The starting design is an 88-residue minibinder that sits along an exposed strand of its target, a DUF6894 domain-containing protein from Methylobacterium. None of the binders here has been made or tested; their structures and binding effects are all computed.

Target sequence: MARYRFHATNGYAFVLDAVGRDVRRPERLTRRAVEVAESVMEELDDQEDWSEWSVTVHDLSGRRVLVQPFVSRAGGASQAA

Starting binder: RMKYLDAEVEKIQAEKGGKGRLMILIRFYRNGKPVPFDTDAVLRAIEKQFDRFLEALRKLAKSESVEVEMEDDNGKPVLVTMAFRFKQ

Predicted starting complex, target first:
Amino acid sequence: MARYRFHATNGYAFVLDAVGRDVRRPERLTRRAVEVAESVMEELDDQEDWSEWSVTVHDLSGRRVLVQPFVSRAGGASQAA
Amino acid sequence: RMKYLDAEVEKIQAEKGGKGRLMILIRFYRNGKPVPFDTDAVLRAIEKQFDRFLEALRKLAKSESVEVEMEDDNGKPVLVTMAFRFKQ
């Protein structure tokens, strides 16, 4: 079991996870990151365009181990008219 | 003389259902305009000094503003002034 911090950012602002969360199985980090993104969008009821935001997951040494975009359209490849 | 970066703390909120998780929204400004920043560098600096950063945030909850010394991309000290954003 290891502790990770789930921050979010768009390069101009960030949401700092001051507490972090213990995760027993590293393969669950993606699911946890999606949960964090949903919480940020619900709690920070801002007129922000969330399409530029990602969750960045860091271990306690500061190493980034995962980047999870807020928008489920991975990388914006779907650019239908 | 100074390398200033204004940081506005817009929200400090415990996550619903995620008891004990604090979400702190911080935006960086210069001359009243949002500025881009190196997310990896900022988060690494915060994680290296996390206890001191949390202590500064606790002081901010009891003050109008707080200053935090951080490093820029070249490793030089930068003084960051953090304050709560007030809606007028």

The binder's first strand pairs with the target's, with backbone hydrogen bonds from binder L22, I24, L26's starting residue I26 and F28 to target A18, L16, F14 and Y12, respectively. The binder's second and third helices cover the neighbouring sheet face, including target F14 and L16. Salt bridges link binder R27 to target D46 and E48, binder D40 to target R64, and binder E47 to target R5. Each candidate is made from, and compared with, the parent sequence, meaning the best binder so far.

## Candidate 1: I46Y

I46Y is predicted to be binding-neutral. In the second helix, isoleucine rests against target F14, whereas tyrosine reaches target R5 and L16 and hydrogen-bonds to R5 and the A18 backbone. Meanwhile, binder F37 loses its packing against target G11, Y12 and A13. The gains and losses may cancel, and the edit is not kept.

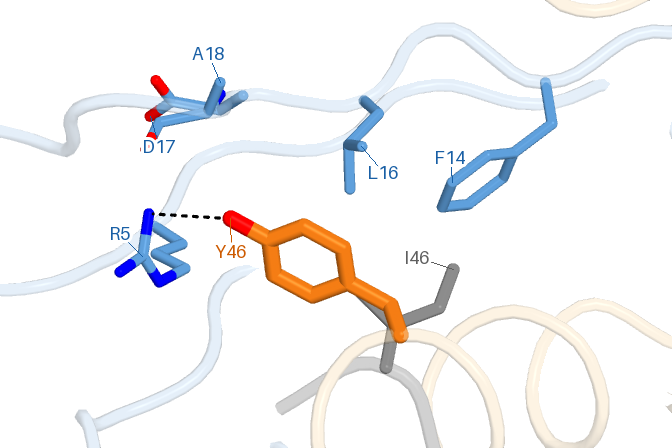
I46Y beside target R5, F14, L16 and A18, with the old side chain gray, the new one orange and target residues blue. In every panel, a dashed line is a polar contact in that particular model; the discussion ignores those that don't recur across predictions.

## Candidate 2: E47Y

Introducing E47Y leaves the binder's predicted affinity essentially unchanged. Tyrosine gives up the salt bridge to target R5, but still touches R5 and G62, keeps the hydrogen bond to H7, and adds packing against H7 and H58. Binder F50 loses contact with target A18. Ring packing plausibly compensates for the missing charge pair, and E47 stays.

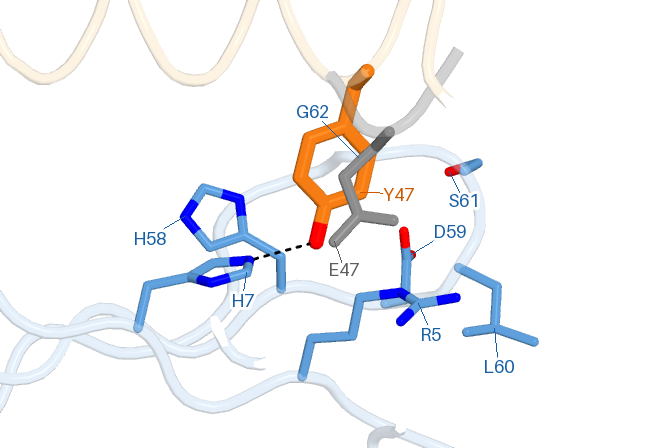
E47Y with target R5, H7, H58 and G62.

## Candidate 3: M23W

Consider M23W. Relative to the parent sequence, modelled affinity is neither raised nor lowered. Tryptophan keeps this strand position's contacts with target V15 and V40 and extends to S39 and L44. However, binder E15 now lies near target E43, and repulsion between them may offset the extra packing. Methionine is retained.

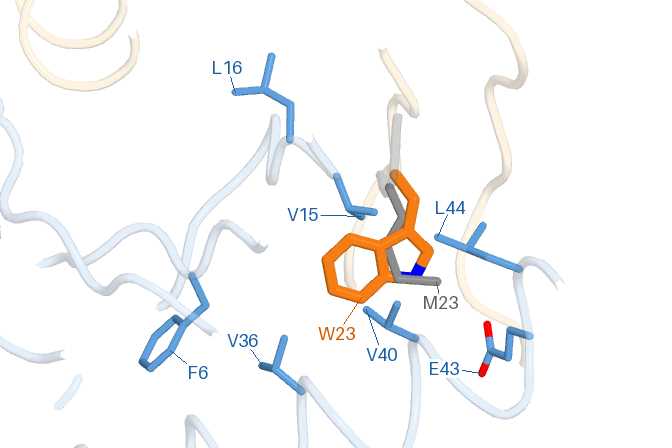
M23W among target V15, V40, E43 and L44.

## Candidate 4: E15Q

E15Q is computed to be neutral for binding. The glutamate, in the first helix, has no stable partner on the target, and glutamine only grazes target S39 and E43. The position seems too peripheral for its charge to matter much, so the parent sequence stands.

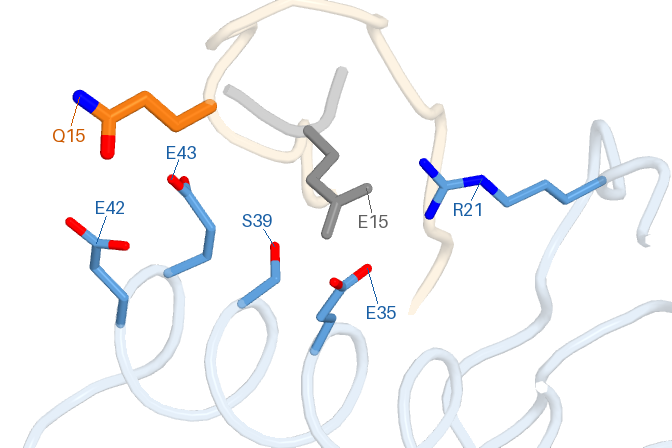
E15Q near target S39, E42 and E43.

## Candidate 5: I26L and P36K

Introducing I26L and P36K together increases predicted affinity. Binder position 26 keeps its backbone hydrogen bond to target F14, while its side chain shifts from F14 to L16. In the binder's loop, proline touches target Y12, and lysine lies against both G11 and Y12. Binder F37 gives up its packing on target G11, Y12 and A13.

A better-fitting aliphatic side chain or a more flexible loop could explain the gain, but neither edit is tried alone. Both enter the parent sequence.

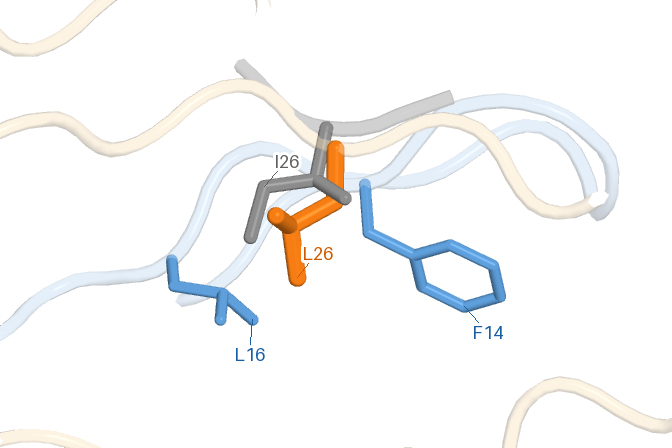
I26L with target F14 and L16.

## Candidate 6: L79K

Consider L79K, which neither raises nor lowers expected affinity. Neither leucine nor lysine makes a lasting target contact from this site on the third strand, which probably explains why the added charge is tolerated. The edit is not carried forward.

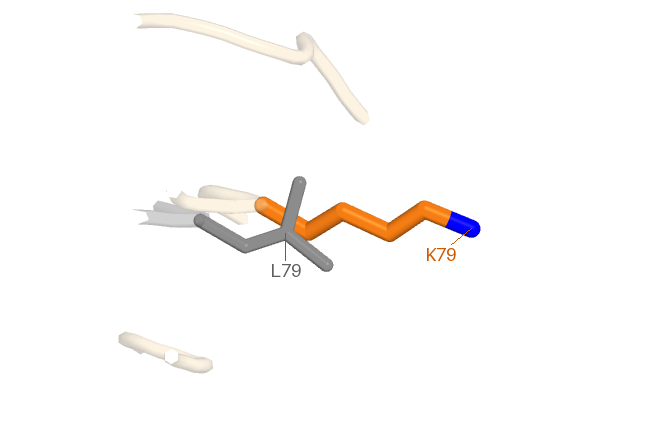
L79K, with no target residue close enough to be drawn.

## Candidate 7: G20Y and R21S

G20Y with R21S is binding-neutral in the prediction. Binder R21 hydrogen-bonds to the backbone of target F6 and leans on D17; serine loses both and only brushes target V19. Tyrosine at binder position 20 finds no steady partner, where glycine just reaches V19. A new contact between binder I12 and target V15 may make up some of the difference. Neither edit is kept.

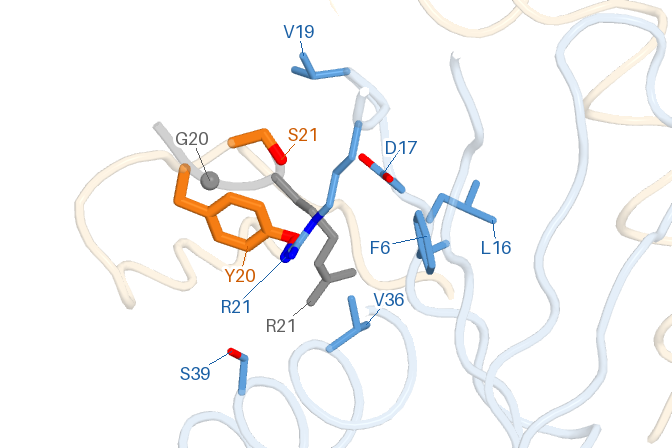
R21S and G20Y near target F6, D17 and V19.

## Candidate 8: R21Y and L26Y

Introducing R21Y and L26Y decreases the binder's modelled affinity. Tyrosine at position 21 trades the arginine's contacts with target F6 and D17 for packing against the target's own R21. Tyrosine at 26 keeps the backbone bond to target F14 and the contact with L16, but its neighbours rearrange: binder I46 replaces T39 on target F14, and binder F50 replaces F53 on target L16.

Since candidate 7 tolerates losing the arginine, crowding at position 26 is a reasonable suspect, though the edits are not separated. Both are dropped.

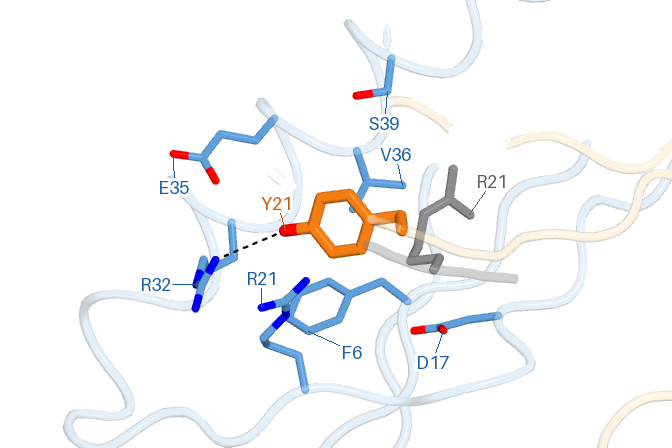
R21Y on the binder, with target F6, D17 and R21.

## Candidate 9: R27P

Consider R27P. Predicted affinity stays about level with the parent sequence, although the pose shifts. Proline loses the arginine's contact with target A13, binder L22 loses its backbone bond and packing with target A18, and binder M23 leaves target V15. In exchange, binder D6 meets target A18 and V19, and binder R21 meets V15. Proline usually suits strands poorly, so the new contacts may be compensating. R27 stays.

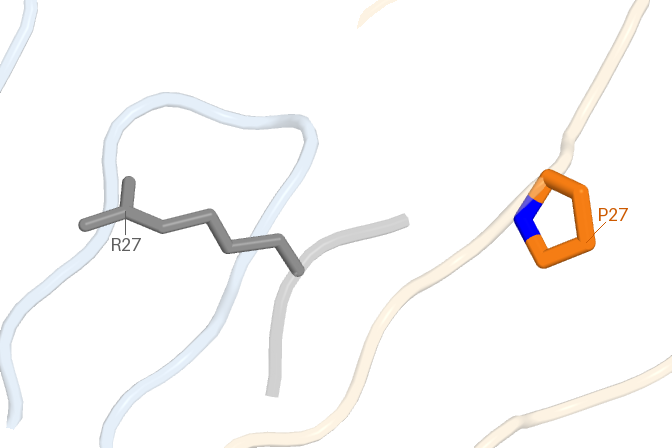
R27P, with the old binder laid onto the new pose and no target residue near enough to be drawn.

## Candidate 10: D6A

D6A is a large predicted gain for binding. Aspartate at this first-helix position has no steady target contact in the parent sequence, whereas alanine sits against target V19. The pose shifts and more of the helix engages: binder M2 reaches target R5, and binder L5 and V9 settle onto target A18. Binder L22 loses its backbone bond and packing with A18, and binder L26 leaves target L16.

The likely reason is that a small, helix-friendly side chain can approach this nonpolar loop without the cost of burying a carboxylate. D6A joins the parent sequence.

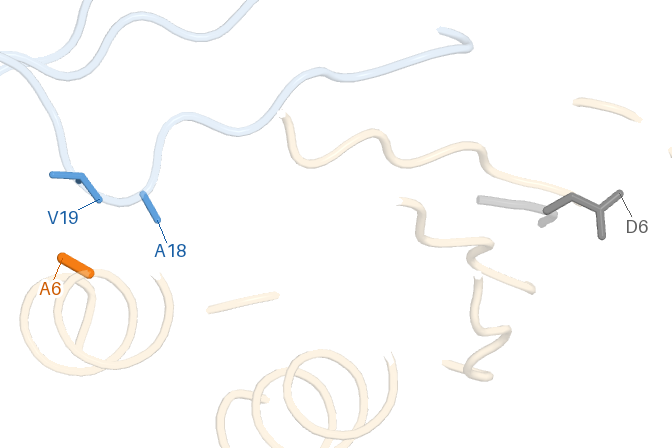
D6A beside target A18 and V19, with the old binder laid onto the new pose.

## Candidate 11: M2L

Introducing M2L leaves computed affinity about where it is. Leucine lies against target R5 just as methionine does, so either nonpolar side chain seems to serve. A salt bridge that the parent sequence now makes between binder K36 and target E52 disappears without evident cost. M2 is retained.

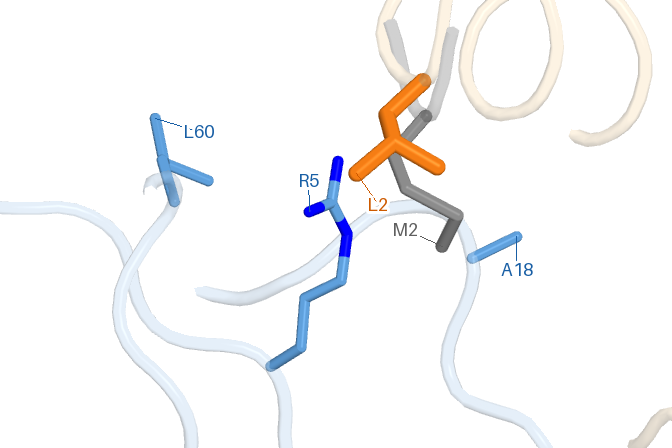
M2L with target R5, A18 and L60.

## Candidate 12: A6L and L43P

Consider A6L together with L43P. Relative to the parent sequence, predicted affinity is sharply lowered. Leucine at position 6 still touches target V19, but binder V9 and E10 lose hold of that residue. Proline at 43 contacts target F14 in place of H7. Binder T39 gains target T9, and the bridge from binder K36 to target E52 is lost.

Proline may distort the second helix, and the bulkier leucine may push the first away from the target. Either or both could be responsible, and neither is kept.

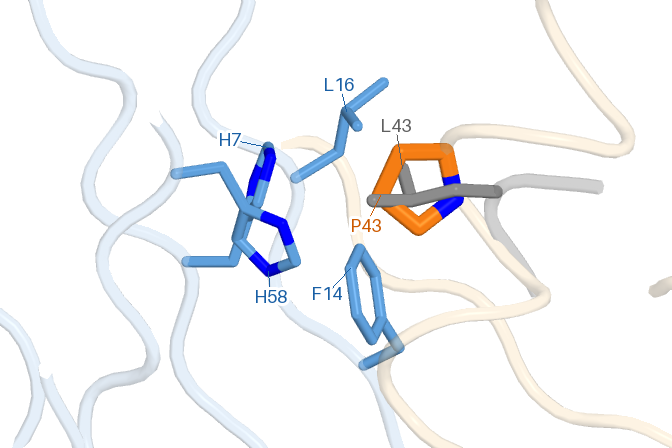
L43P among target H7, F14, L16 and H58.

## Candidate 13: F86S

F86S is expected to be binding-neutral. Phenylalanine and serine each only skim target E43 from the third strand, so the ring apparently adds little to the interface. Binder K36 again loses its bridge to target E52. The parent sequence is unchanged.

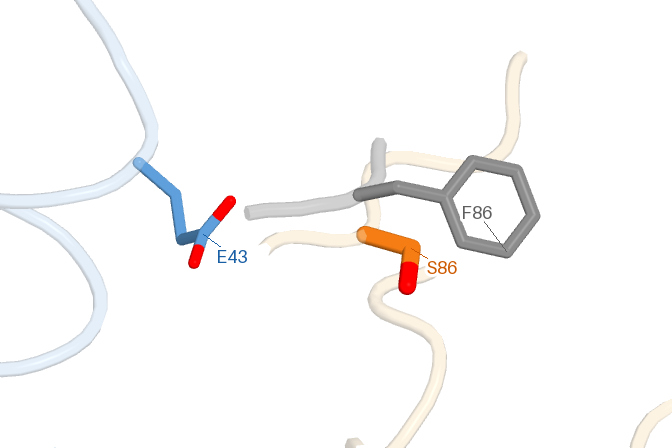
F86S next to target E43.

## Candidate 14: F28E

Introducing F28E decreases predicted affinity. Phenylalanine in the first strand packs against target F14, while glutamate makes only a glancing contact with Y12. Binder F37 regains target G11, Y12 and A13, but this does not rescue the candidate. The bridge from binder K36 to target E52 also goes, as it does in neutral candidates, so lost aromatic packing is the likelier cause. F28 stays.

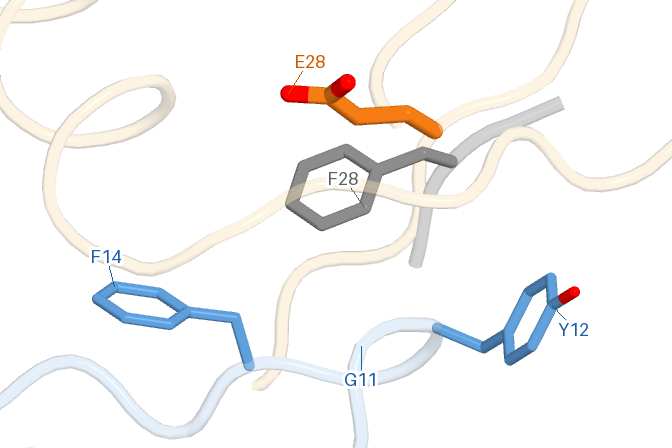
F28E with target G11, Y12 and F14.

## Candidate 15: K36A and D40T

Consider K36A with D40T, a pair that lowers modelled affinity. Alanine keeps the contact with target Y12 but loses G11 and the salt bridge to E52. Threonine gives up the aspartate's salt bridge to target R64 and finds nothing in its place. The E52 bridge looks dispensable elsewhere, which points toward the R64 bridge or the G11 packing, although this pair cannot settle it. Both edits are discarded.

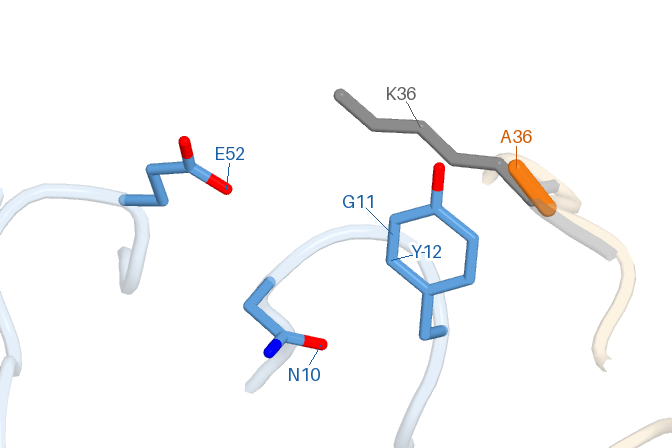
K36A near target G11, Y12 and E52.

## Candidate 16: K87L

K87L is a predicted gain for binding. From the third strand, lysine forms a salt bridge with target E42 and meets E43 through packing and a backbone hydrogen bond. Leucine drops the polar interactions and nestles against S39, V40 and E43 on the target's helix. Binder M23 leaves those same residues for target D17, and binder R21 now touches target R21 and hydrogen-bonds to the backbone of target G20.

Leucine probably covers the patch around target V40 well, and the rearranged neighbours may contribute too. K87L is carried forward.

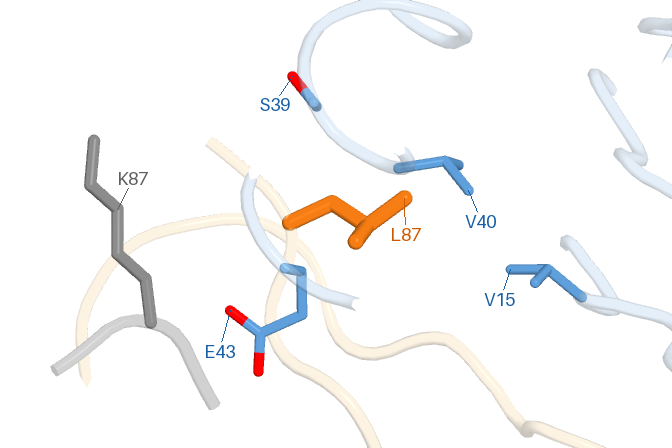
K87L with target V15, S39, V40 and E43, the old binder laid onto the new pose.

## Candidate 17: D40E

Introducing D40E leaves expected affinity much the same. The longer acid preserves the salt bridge to target R64, suggesting that charge matters more than reach here. Binder T39 adds a hydrogen bond to target T56 and a contact with H58, without a clear benefit. D40 is retained.

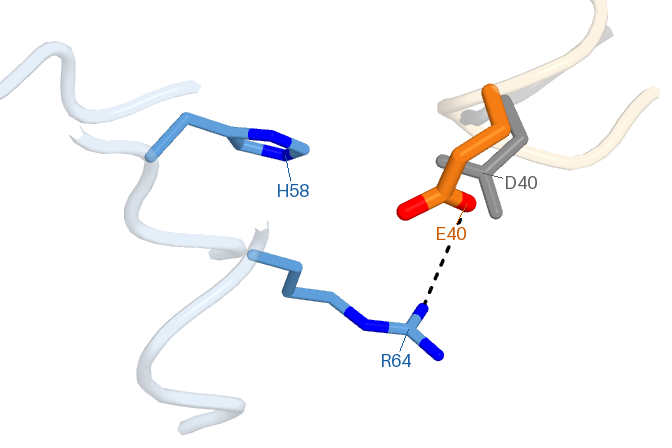
D40E beside target H58 and R64.

## The overall best and what the target favors

The best design is candidate 16, which carries D6A, I26L, P36K and K87L. It is predicted to bind far better than the start, and its interface is modelled with confidence.

Final binder: RMKYLAAEVEKIQAEKGGKGRLMILLRFYRNGKPVKFDTDAVLRAIEKQFDRFLEALRKLAKSESVEVEMEDDNGKPVLVTMAFRFLQ

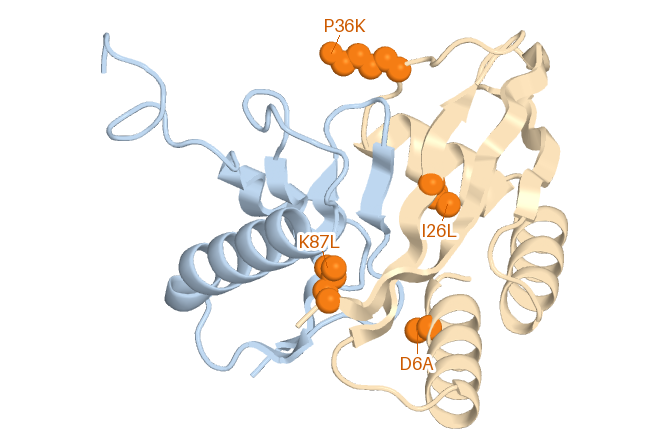
The whole final complex, with the target pale blue, the binder pale orange and the side chains that differ from the start as orange spheres.

The predictions favor a paired strand surrounded by nonpolar packing. Binder I24 and L26 hold the backbone of target L16 and F14, while binder F28, V42, I46 and F53 help cover those two side chains, and binder L43 meets target H7. Position 28 does better with its aromatic ring than with an acid. Leucine at 26 and lysine at 36 are favored as a pair.

Around that core, the models prefer alanine to aspartate at binder position 6. A6 has no steady contact of its own in the final complex, so its role may be to let binder L5, V9 and E10 lie against target A18 and V19. Leucine suits binder position 87, facing the target's helix, and either acid at binder position 40 pairs with target R64.

The predictions argue against glutamate at binder position 28 and against three combinations: R21Y with L26Y, K36A with D40T, and especially A6L with L43P. Larger aromatics at binder positions 23, 46 and 47 make new contacts but bring no predicted gain.